Engineer: Which surface does this nanobody cover?

Analyst: A mostly helical face of the bacterial toxin Y4kP, with a neighbouring strand. The structures and binding outcomes here are all computed predictions, not measurements.

Engineer: The target sequence is: MQIEWTRKALINFEHAIQFIAENNPTVAKRVAQKIWDSVRLLGNHPGIGRPDRVQGTRELIISGLPFIVPYTVEDGTIFILRVLHTSRKWPEIL

The starting binder, our first lead, is: EVQLVESGGGVVQPGGSLRLSCAASGFTVSSYLMSWVRQAPGKGPEWVSSIFRTLPFTYYADSVKGRFTISRDNSKNTLYLQMNSLRPEDTALYYCAREDLGDDDSAYKSSQGTLVTVSS

Modelled complex:
């Protein structure tokens, strides 16, 4: 199944990694790779995320990290909606 | 003044290669998330590749992965898209875009783009 990152998800990813890299560049690289690899798994296993509180969306929990990746599956494509830090307030609209 | 000027488009046979360039002025390309966006006739815009400012991470849409390579040359303040193994489906107007963090700021995209036509 194909994966398409939305513009907002790409911006979220850049912002999260930049924040970590300001103090810990090595950690930032590991976090980026972990998120990237976890999202790639959705291509083969689109159902591994849990149903989100926002109807029609699912969320991938990034194991061992404080990040959640909301996504949808539409017409055989997985859309990565956001990359959110779990201690931050959830957006009202994904 | 912020400007982005795309070049390098043209007509190429299937299986051919092209290299697109995006020369920037008024800002430093390495300070922003930069993307290549394409729009085929009758379709909406598609983000085909992005290069992240913080790490050497790159994004490719699955439709171009393994065939396209995004890069930048900081000494020339220029973004590149190397397109290999081109297919008729890659025919589109290509533009580069500067993505502003945390804000949907309008329009540092090139207004013209560069046309790529892949035809047998």
């Amino acid at each position: 199944m194909q994966i398409e990152w939305t513009r907002k998800a790409l911006i979220n990813f850049e912002h999260a990694i930049q924040f970590i890299a300001e103090n810990n560049p090595t950690v930032a690289k590991r976090v980026a790779q972990k998120i990237w690899d976890s999202v790639r798994l959705l291509g083969n296993h689109p159902g591994i995320g849990r149903p989100d509180r926002v109807q029609g969306t699912r969320e991938l929990i990034i194991s061992g990290l404080p990040f959640i990746v909301p996504y949808t599956v539409e017409d055989g494509t997985i859309f990565i909606l956001r990359v959110l830090h779990t201690s931050r307030k959830w957006p009202e609209i994904l | 003044e912020v400007q982005l000027v795309e070049s390098g488009g043209g007509v190429v046979q299937p299986g051919g290669s092209l290299r697109l360039s995006c020369a920037a002025s008024g800002f430093t390309v390495s300070s922003y998330l930069m993307s290549w966006v394409r729009q085929a006739p009758g379709k909406g815009p598609e983000w085909v590749s992005s290069i992240f400012r913080t790490l050497p991470f790159t994004y490719y849409a699955d439709s171009v992965k393994g065939r396209f390579t995004i890069s930048r040359d900081n000494s020339k303040n220029t973004l590149y898209l190397q397109m290999n193994s081109l297919r008729p489906e890659d025919t589109a107007l290509y533009y580069c875009a500067r993505e502003d963090l945390g804000d949907d700021d309008s329009a540092y995209k090139s207004s013209q783009g560069t046309l790529v036509t892949v035809s047998s």

Take binder leucine 33 to isoleucine with tyrosine 59 to glycine. Leu33 touches target Ile11; Tyr59 meets target Trp5, Leu10 and Trp36 and hydrogen-bonds to Trp5's backbone. Would you agree this variant should bind better?

Analyst: I disagree; predicted binding is far worse, with no reliable pose. Losing the tyrosine may matter, but the replacements aren't separated.

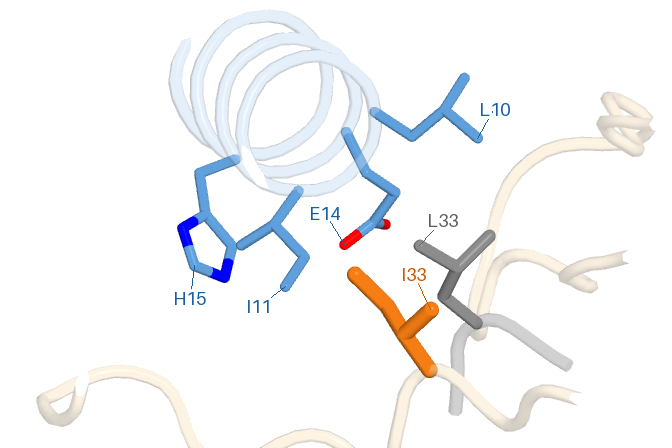
Leucine 33 to isoleucine near target Leu10, Ile11 and Glu14, with the old side chain gray, the new orange and the target blue. Here and below, any dashes link polar atoms that lie close in one sampled model; the text follows the consensus of the predictions, so the two can differ.

Engineer: Binder Phe52 rests against target Leu10, Phe13 and Glu14. Does phenylalanine 52 to lysine weaken or strengthen binding?

Analyst: It greatly weakens predicted binding, leaving the placement uncertain. Burying a charge among hydrophobic residues is probably costly.

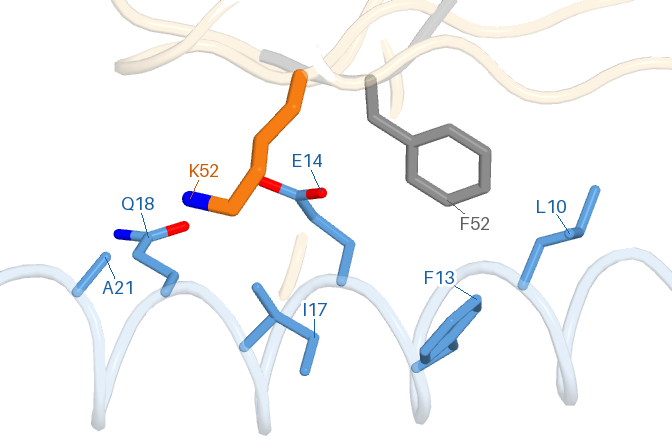
Phenylalanine 52 to lysine near target Leu10, Phe13 and Glu14.

Engineer: Binder Thr54 hydrogen-bonds to target Glu14 and touches Ile17 and Gln18. Is threonine 54 to glutamine, with phenylalanine 52 to leucine, affinity-enhancing or reducing?

Analyst: Expected to be reducing. No dependable pose emerges to explain why.

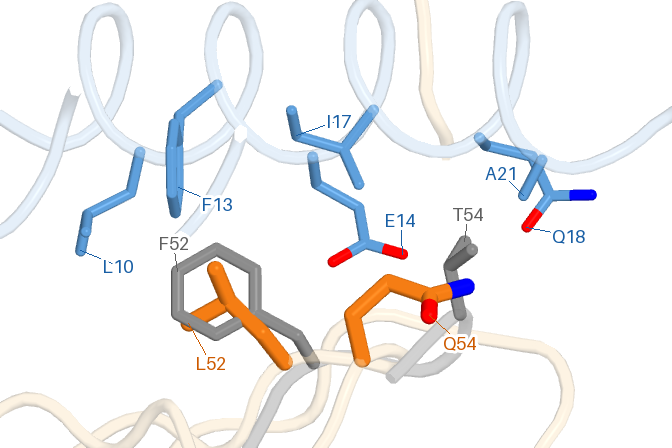
Threonine 54 to glutamine and phenylalanine 52 to leucine near target Phe13 and Gln18.

Engineer: What is the net effect of leucine 33 to alanine, beside target Ile11?

Analyst: Essentially none is predicted. Alanine hardly reaches Ile11, while binder Leu55 gains contact with target Glu14, perhaps compensating.

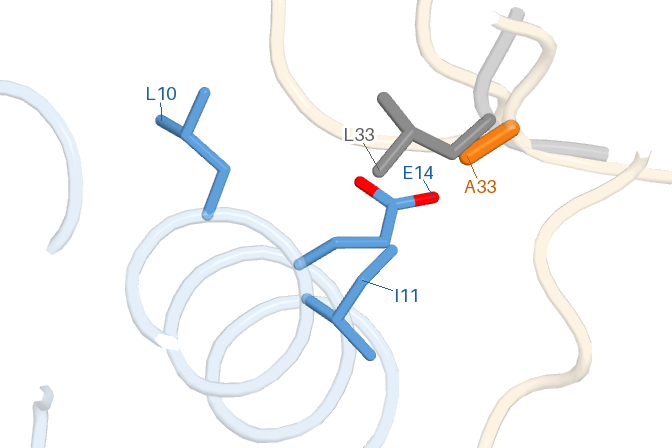
Leucine 33 to alanine near target Ile11.

Engineer: Threonine 54 to valine removes a hydroxyl beside target Glu14. Suppose I claim it binds better?

Analyst: I disagree; it's predicted to be about equal. Valine touches only target Gln18, so the hydrogen bonds to Glu14 seem dispensable.

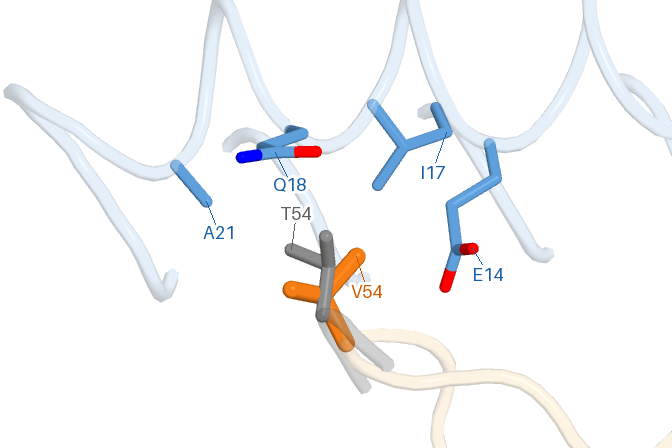
Threonine 54 to valine near target Glu14 and Gln18.

Engineer: Binder Arg53 hydrogen-bonds to target Glu14 and Gln18. Does arginine 53 to serine, with phenylalanine 52 to leucine, weaken or strengthen binding?

Analyst: Neither; modelled binding is steady. Serine bonds to target Glu14 and leucine keeps the Phe13 contact. Leucine's tolerance here hints that binder Gln54 contributes to the earlier loss.

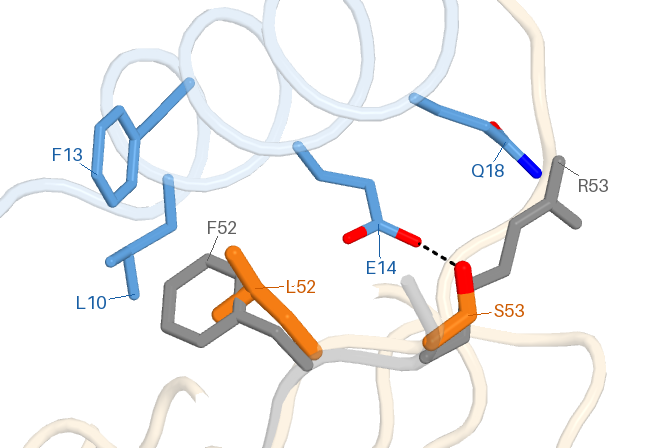
Phenylalanine 52 to leucine and arginine 53 to serine near target Phe13 and Glu14.

Engineer: Should tyrosine 59 to glutamate, replacing the ring against target Trp5, Leu10 and Trp36, enhance or reduce affinity?

Analyst: It's expected to reduce it, with no clear pose. A carboxylate probably suits that nonpolar patch poorly.

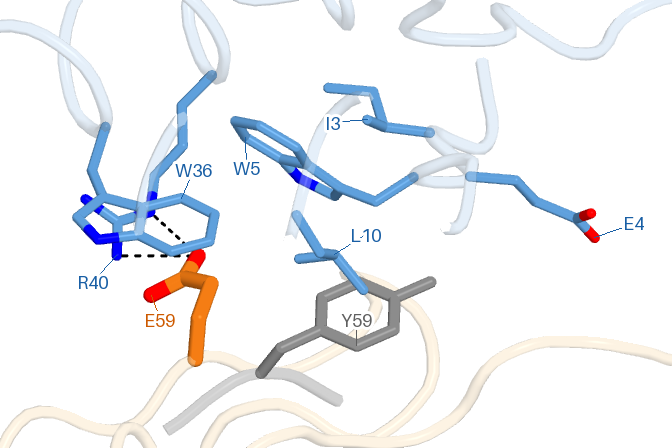
Tyrosine 59 to glutamate near target Trp5, Leu10 and Trp36.

Engineer: Binder Leu101 lies against target Glu14. What is the net effect of leucine 101 to glutamine?

Analyst: A predicted gain, making this the current lead. Glutamine holds no lasting contact, but binder Glu99 now reaches target Ile11. A polar residue may suit this charged edge better.

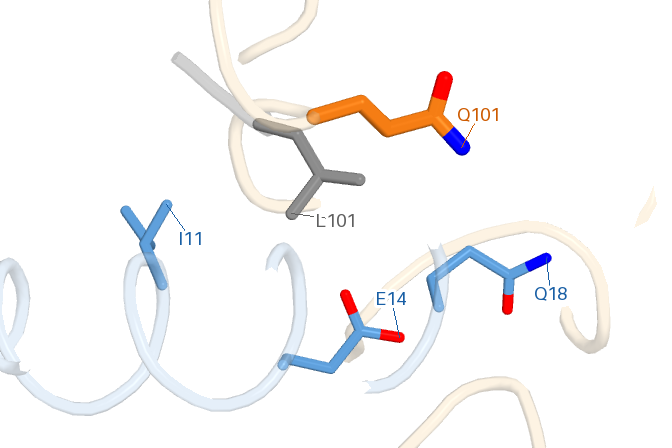
Leucine 101 to glutamine near target Ile11 and Glu14.

Engineer: Next come threonine 58 to isoleucine and glutamine 101 to glutamate. Binder Thr58 only grazes target Trp36, and Gln101 has no steady partner. A better binder: agree or disagree?

Analyst: Agree, it's predicted to bind better and becomes the current lead. Ile58 still grazes target Trp36, and Glu101 brushes target His15. A new salt bridge from binder Asp105 to target Arg7 may help, though neither replacement can take sole credit.

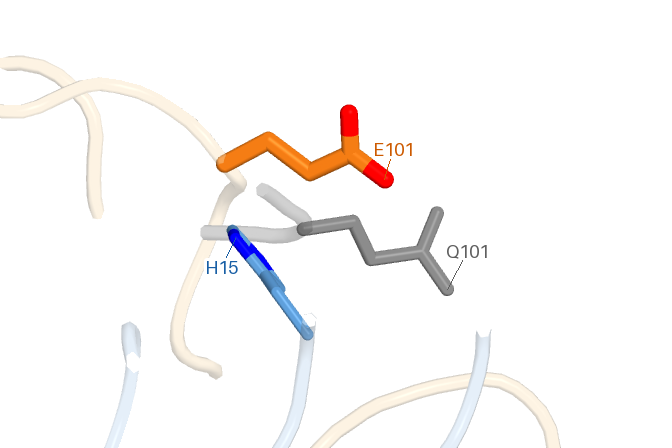
Glutamine 101 to glutamate near target His15.

Engineer: Binder Tyr59 still meets target Trp5, Leu10 and Trp36. Does tyrosine 59 to glutamate weaken or strengthen this lead's binding?

Analyst: It sharply weakens predicted binding, without a settled pose. Again, the patch seems to disfavor charge.

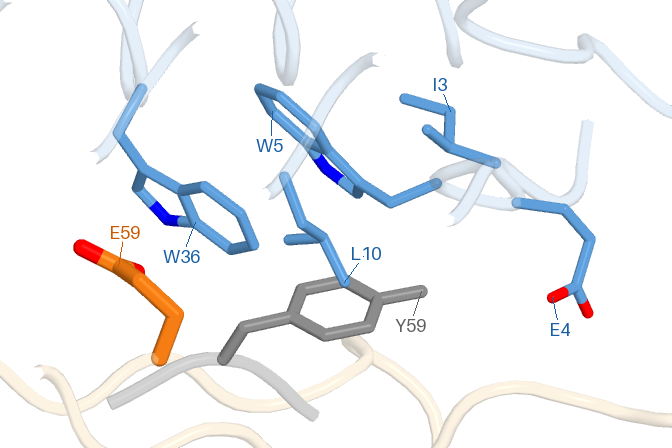
Tyrosine 59 to glutamate near target Trp5 and Trp36.

Engineer: Binder Thr54 now hydrogen-bonds to target Gln18. Is threonine 54 to tyrosine enhancing or reducing?

Analyst: Expected to reduce affinity. Tyrosine keeps that bond and leans on target Glu14 and Gln18, so its own contacts don't explain the loss.

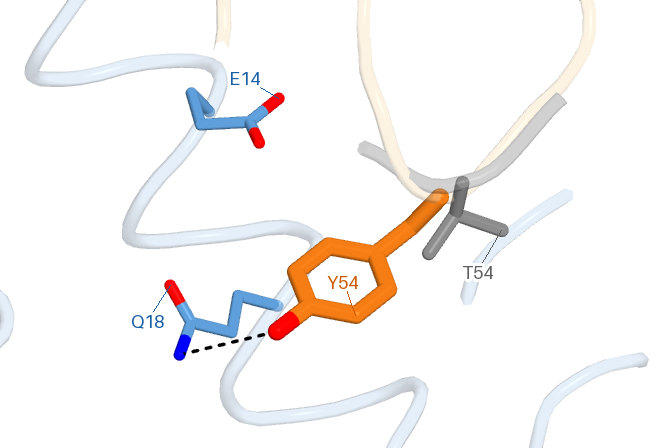
Threonine 54 to tyrosine near target Glu14 and Gln18.

Engineer: Binder Leu33 now touches target Leu10, Ile11 and Glu14. What is the net result of leucine 33 to lysine?

Analyst: A large predicted loss, with no trustworthy pose. Since alanine is tolerated in the starting binder, buried charge is a likelier cause than lost packing.

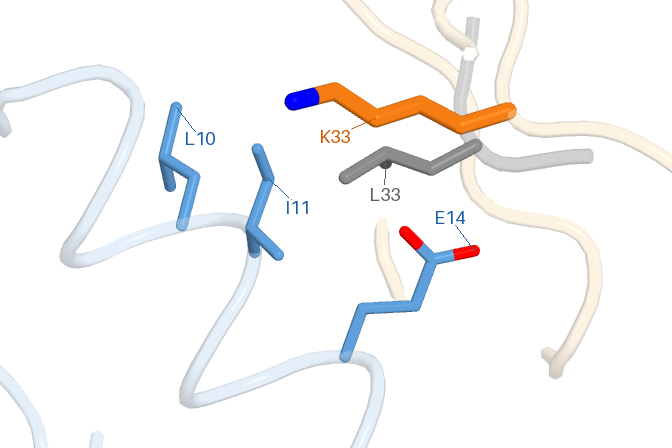
Leucine 33 to lysine near target Leu10, Ile11 and Glu14.

Engineer: Binder Arg53 forms a salt bridge with target Glu14 and touches Gln18. Would you agree that arginine 53 to glutamate improves binding?

Analyst: No; predicted binding is far worse and the pose is uncertain. The two glutamates probably repel each other.

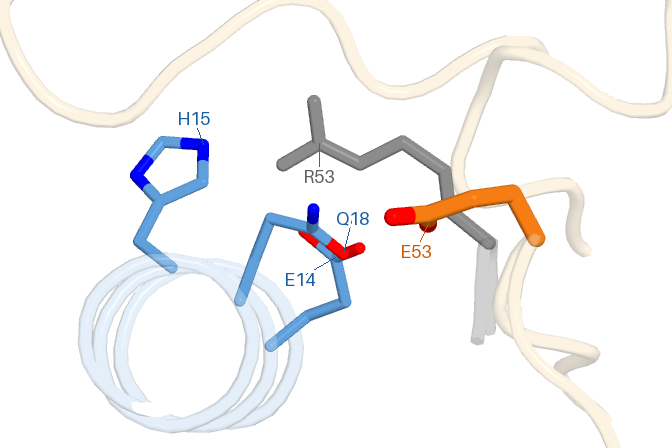
Arginine 53 to glutamate, laid onto the earlier pose, near target Glu14 and Gln18.

Engineer: Binder Phe57 contacts target Ile17, Lys29 and Ala32, while Glu101 brushes target His15. Does phenylalanine 57 to isoleucine, with glutamate 101 to phenylalanine, weaken or strengthen binding?

Analyst: It weakens modelled binding. Isoleucine meets target Trp36 instead, and the new phenylalanine lies against target Glu14. A hydrophobe at 101 may be unfavorable again, but either replacement could be responsible.

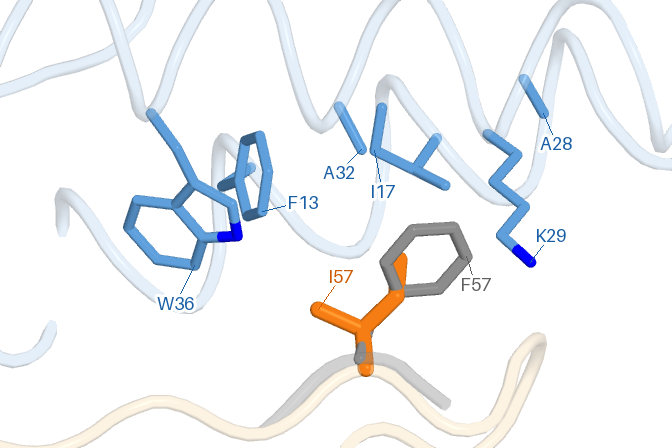
Phenylalanine 57 to isoleucine near target Ile17, Ala32 and Trp36.

Engineer: Is arginine 53 to serine alone, at the salt bridge to target Glu14, enhancing or reducing?

Analyst: Expected to reduce affinity. Serine hydrogen-bonds to target Glu14 and Gln18 but offers no charge. The starting binder lacks that bridge, which may explain why the earlier serine variant holds steady.

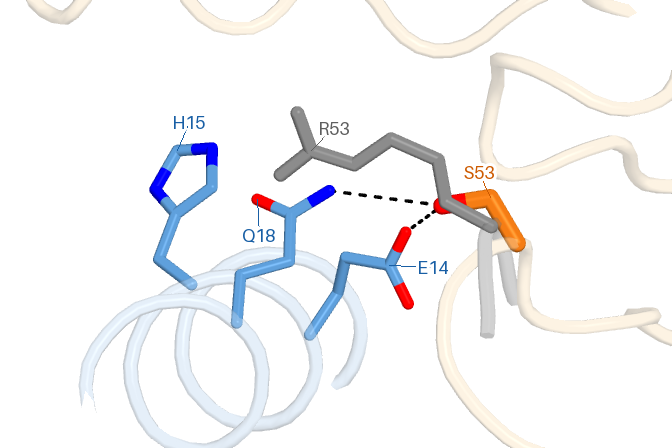
Arginine 53 to serine near target Glu14 and Gln18.

Engineer: What is the net effect of phenylalanine 57 to leucine, replacing the ring against target Ile17, Lys29 and Ala32?

Analyst: A large predicted gain, giving a new current lead. Leucine only skims target Ile17 and Ala32. Meanwhile binder Trp47 leaves target Arg7, settles against Trp5 and Trp36, and makes a backbone hydrogen bond with Glu4. Removing the ring may let the binder seat differently.

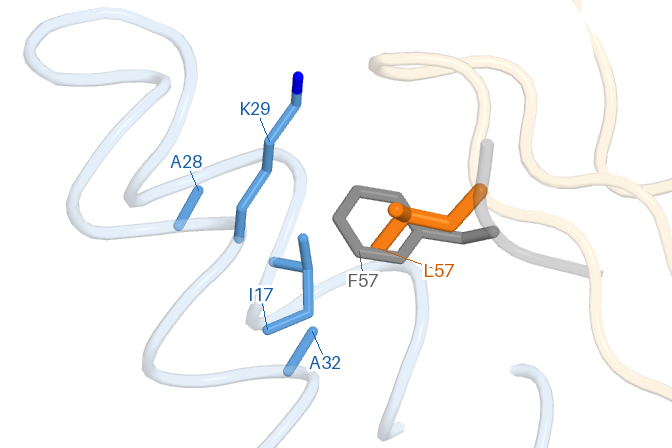
Phenylalanine 57 to leucine near target Ile17, Lys29 and Ala32.

Engineer: Binder Arg53 holds target Glu14 and Gln18, and Tyr59 now meets target Phe13 and Trp36. Arginine 53 to tyrosine with tyrosine 59 to tryptophan binds better: agree or disagree?

Analyst: Disagree; it's predicted to bind far worse, with no convincing pose. The lost salt bridge, crowding by tryptophan, or both could explain it.

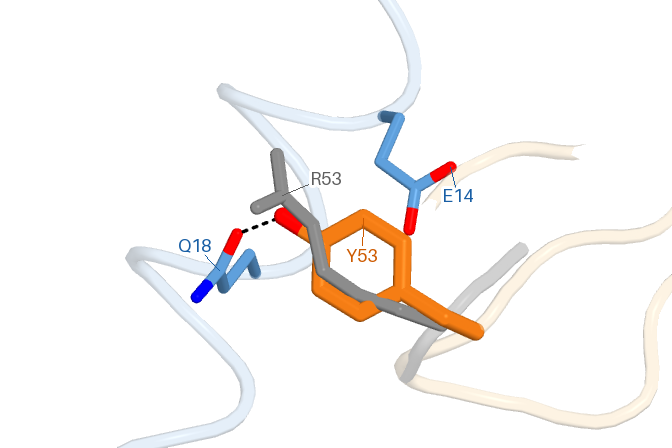
Arginine 53 to tyrosine near target Glu14 and Gln18.

Engineer: Binder Asp100 grazes target Ile11, and Asp103 forms a salt bridge with target Arg82. Does aspartate 100 to leucine, with aspartate 103 to serine, weaken or strengthen binding?

Analyst: It greatly weakens predicted binding. Neither new residue keeps a stable contact, the pose shifts, and binder Trp47 returns to target Arg7. The bridge may anchor the lead's pose, though this pair doesn't isolate it.

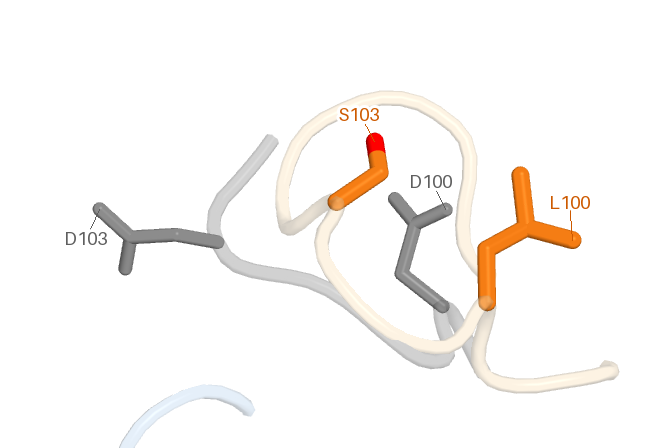
Aspartate 100 to leucine and aspartate 103 to serine, with the old binder laid onto the new pose.

Engineer: Which variant ranks best overall?

Analyst: The one carrying phenylalanine 57 to leucine, threonine 58 to isoleucine and leucine 101 to glutamate. It is predicted to bind far better than the start, with a confidently modelled interface.

Its sequence is: EVQLVESGGGVVQPGGSLRLSCAASGFTVSSYLMSWVRQAPGKGPEWVSSIFRTLPLIYYADSVKGRFTISRDNSKNTLYLQMNSLRPEDTALYYCAREDEGDDDSAYKSSQGTLVTVSS

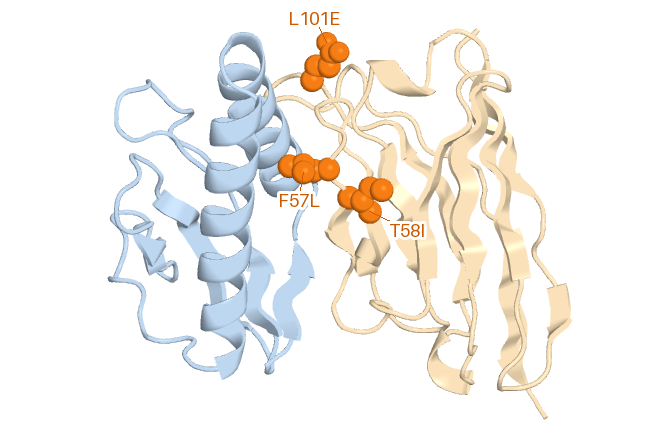
The final complex, with the target pale blue, the binder pale orange and side chains differing from the start as orange spheres.

Engineer: What does this target want from a binder?

Analyst: The predictions favor a hydrophobic centre, with binder Leu33, Trp47, Phe52 and Tyr59 covering target Trp5, Leu10, Ile11, Phe13, Ile17 and Trp36. Around it they favor complementary charges: binder Arg53 with target Glu14, and binder Asp103 and Asp105 with target Arg82 and Arg7, respectively.

Elsewhere on the binder, they prefer leucine over phenylalanine at 57, a compact threonine or valine at 54, and a polar residue at 101. They disfavor lysine at 33 or 52, glutamate at 53 or 59, tyrosine at 54, and giving up the aspartates at 100 and 103 together.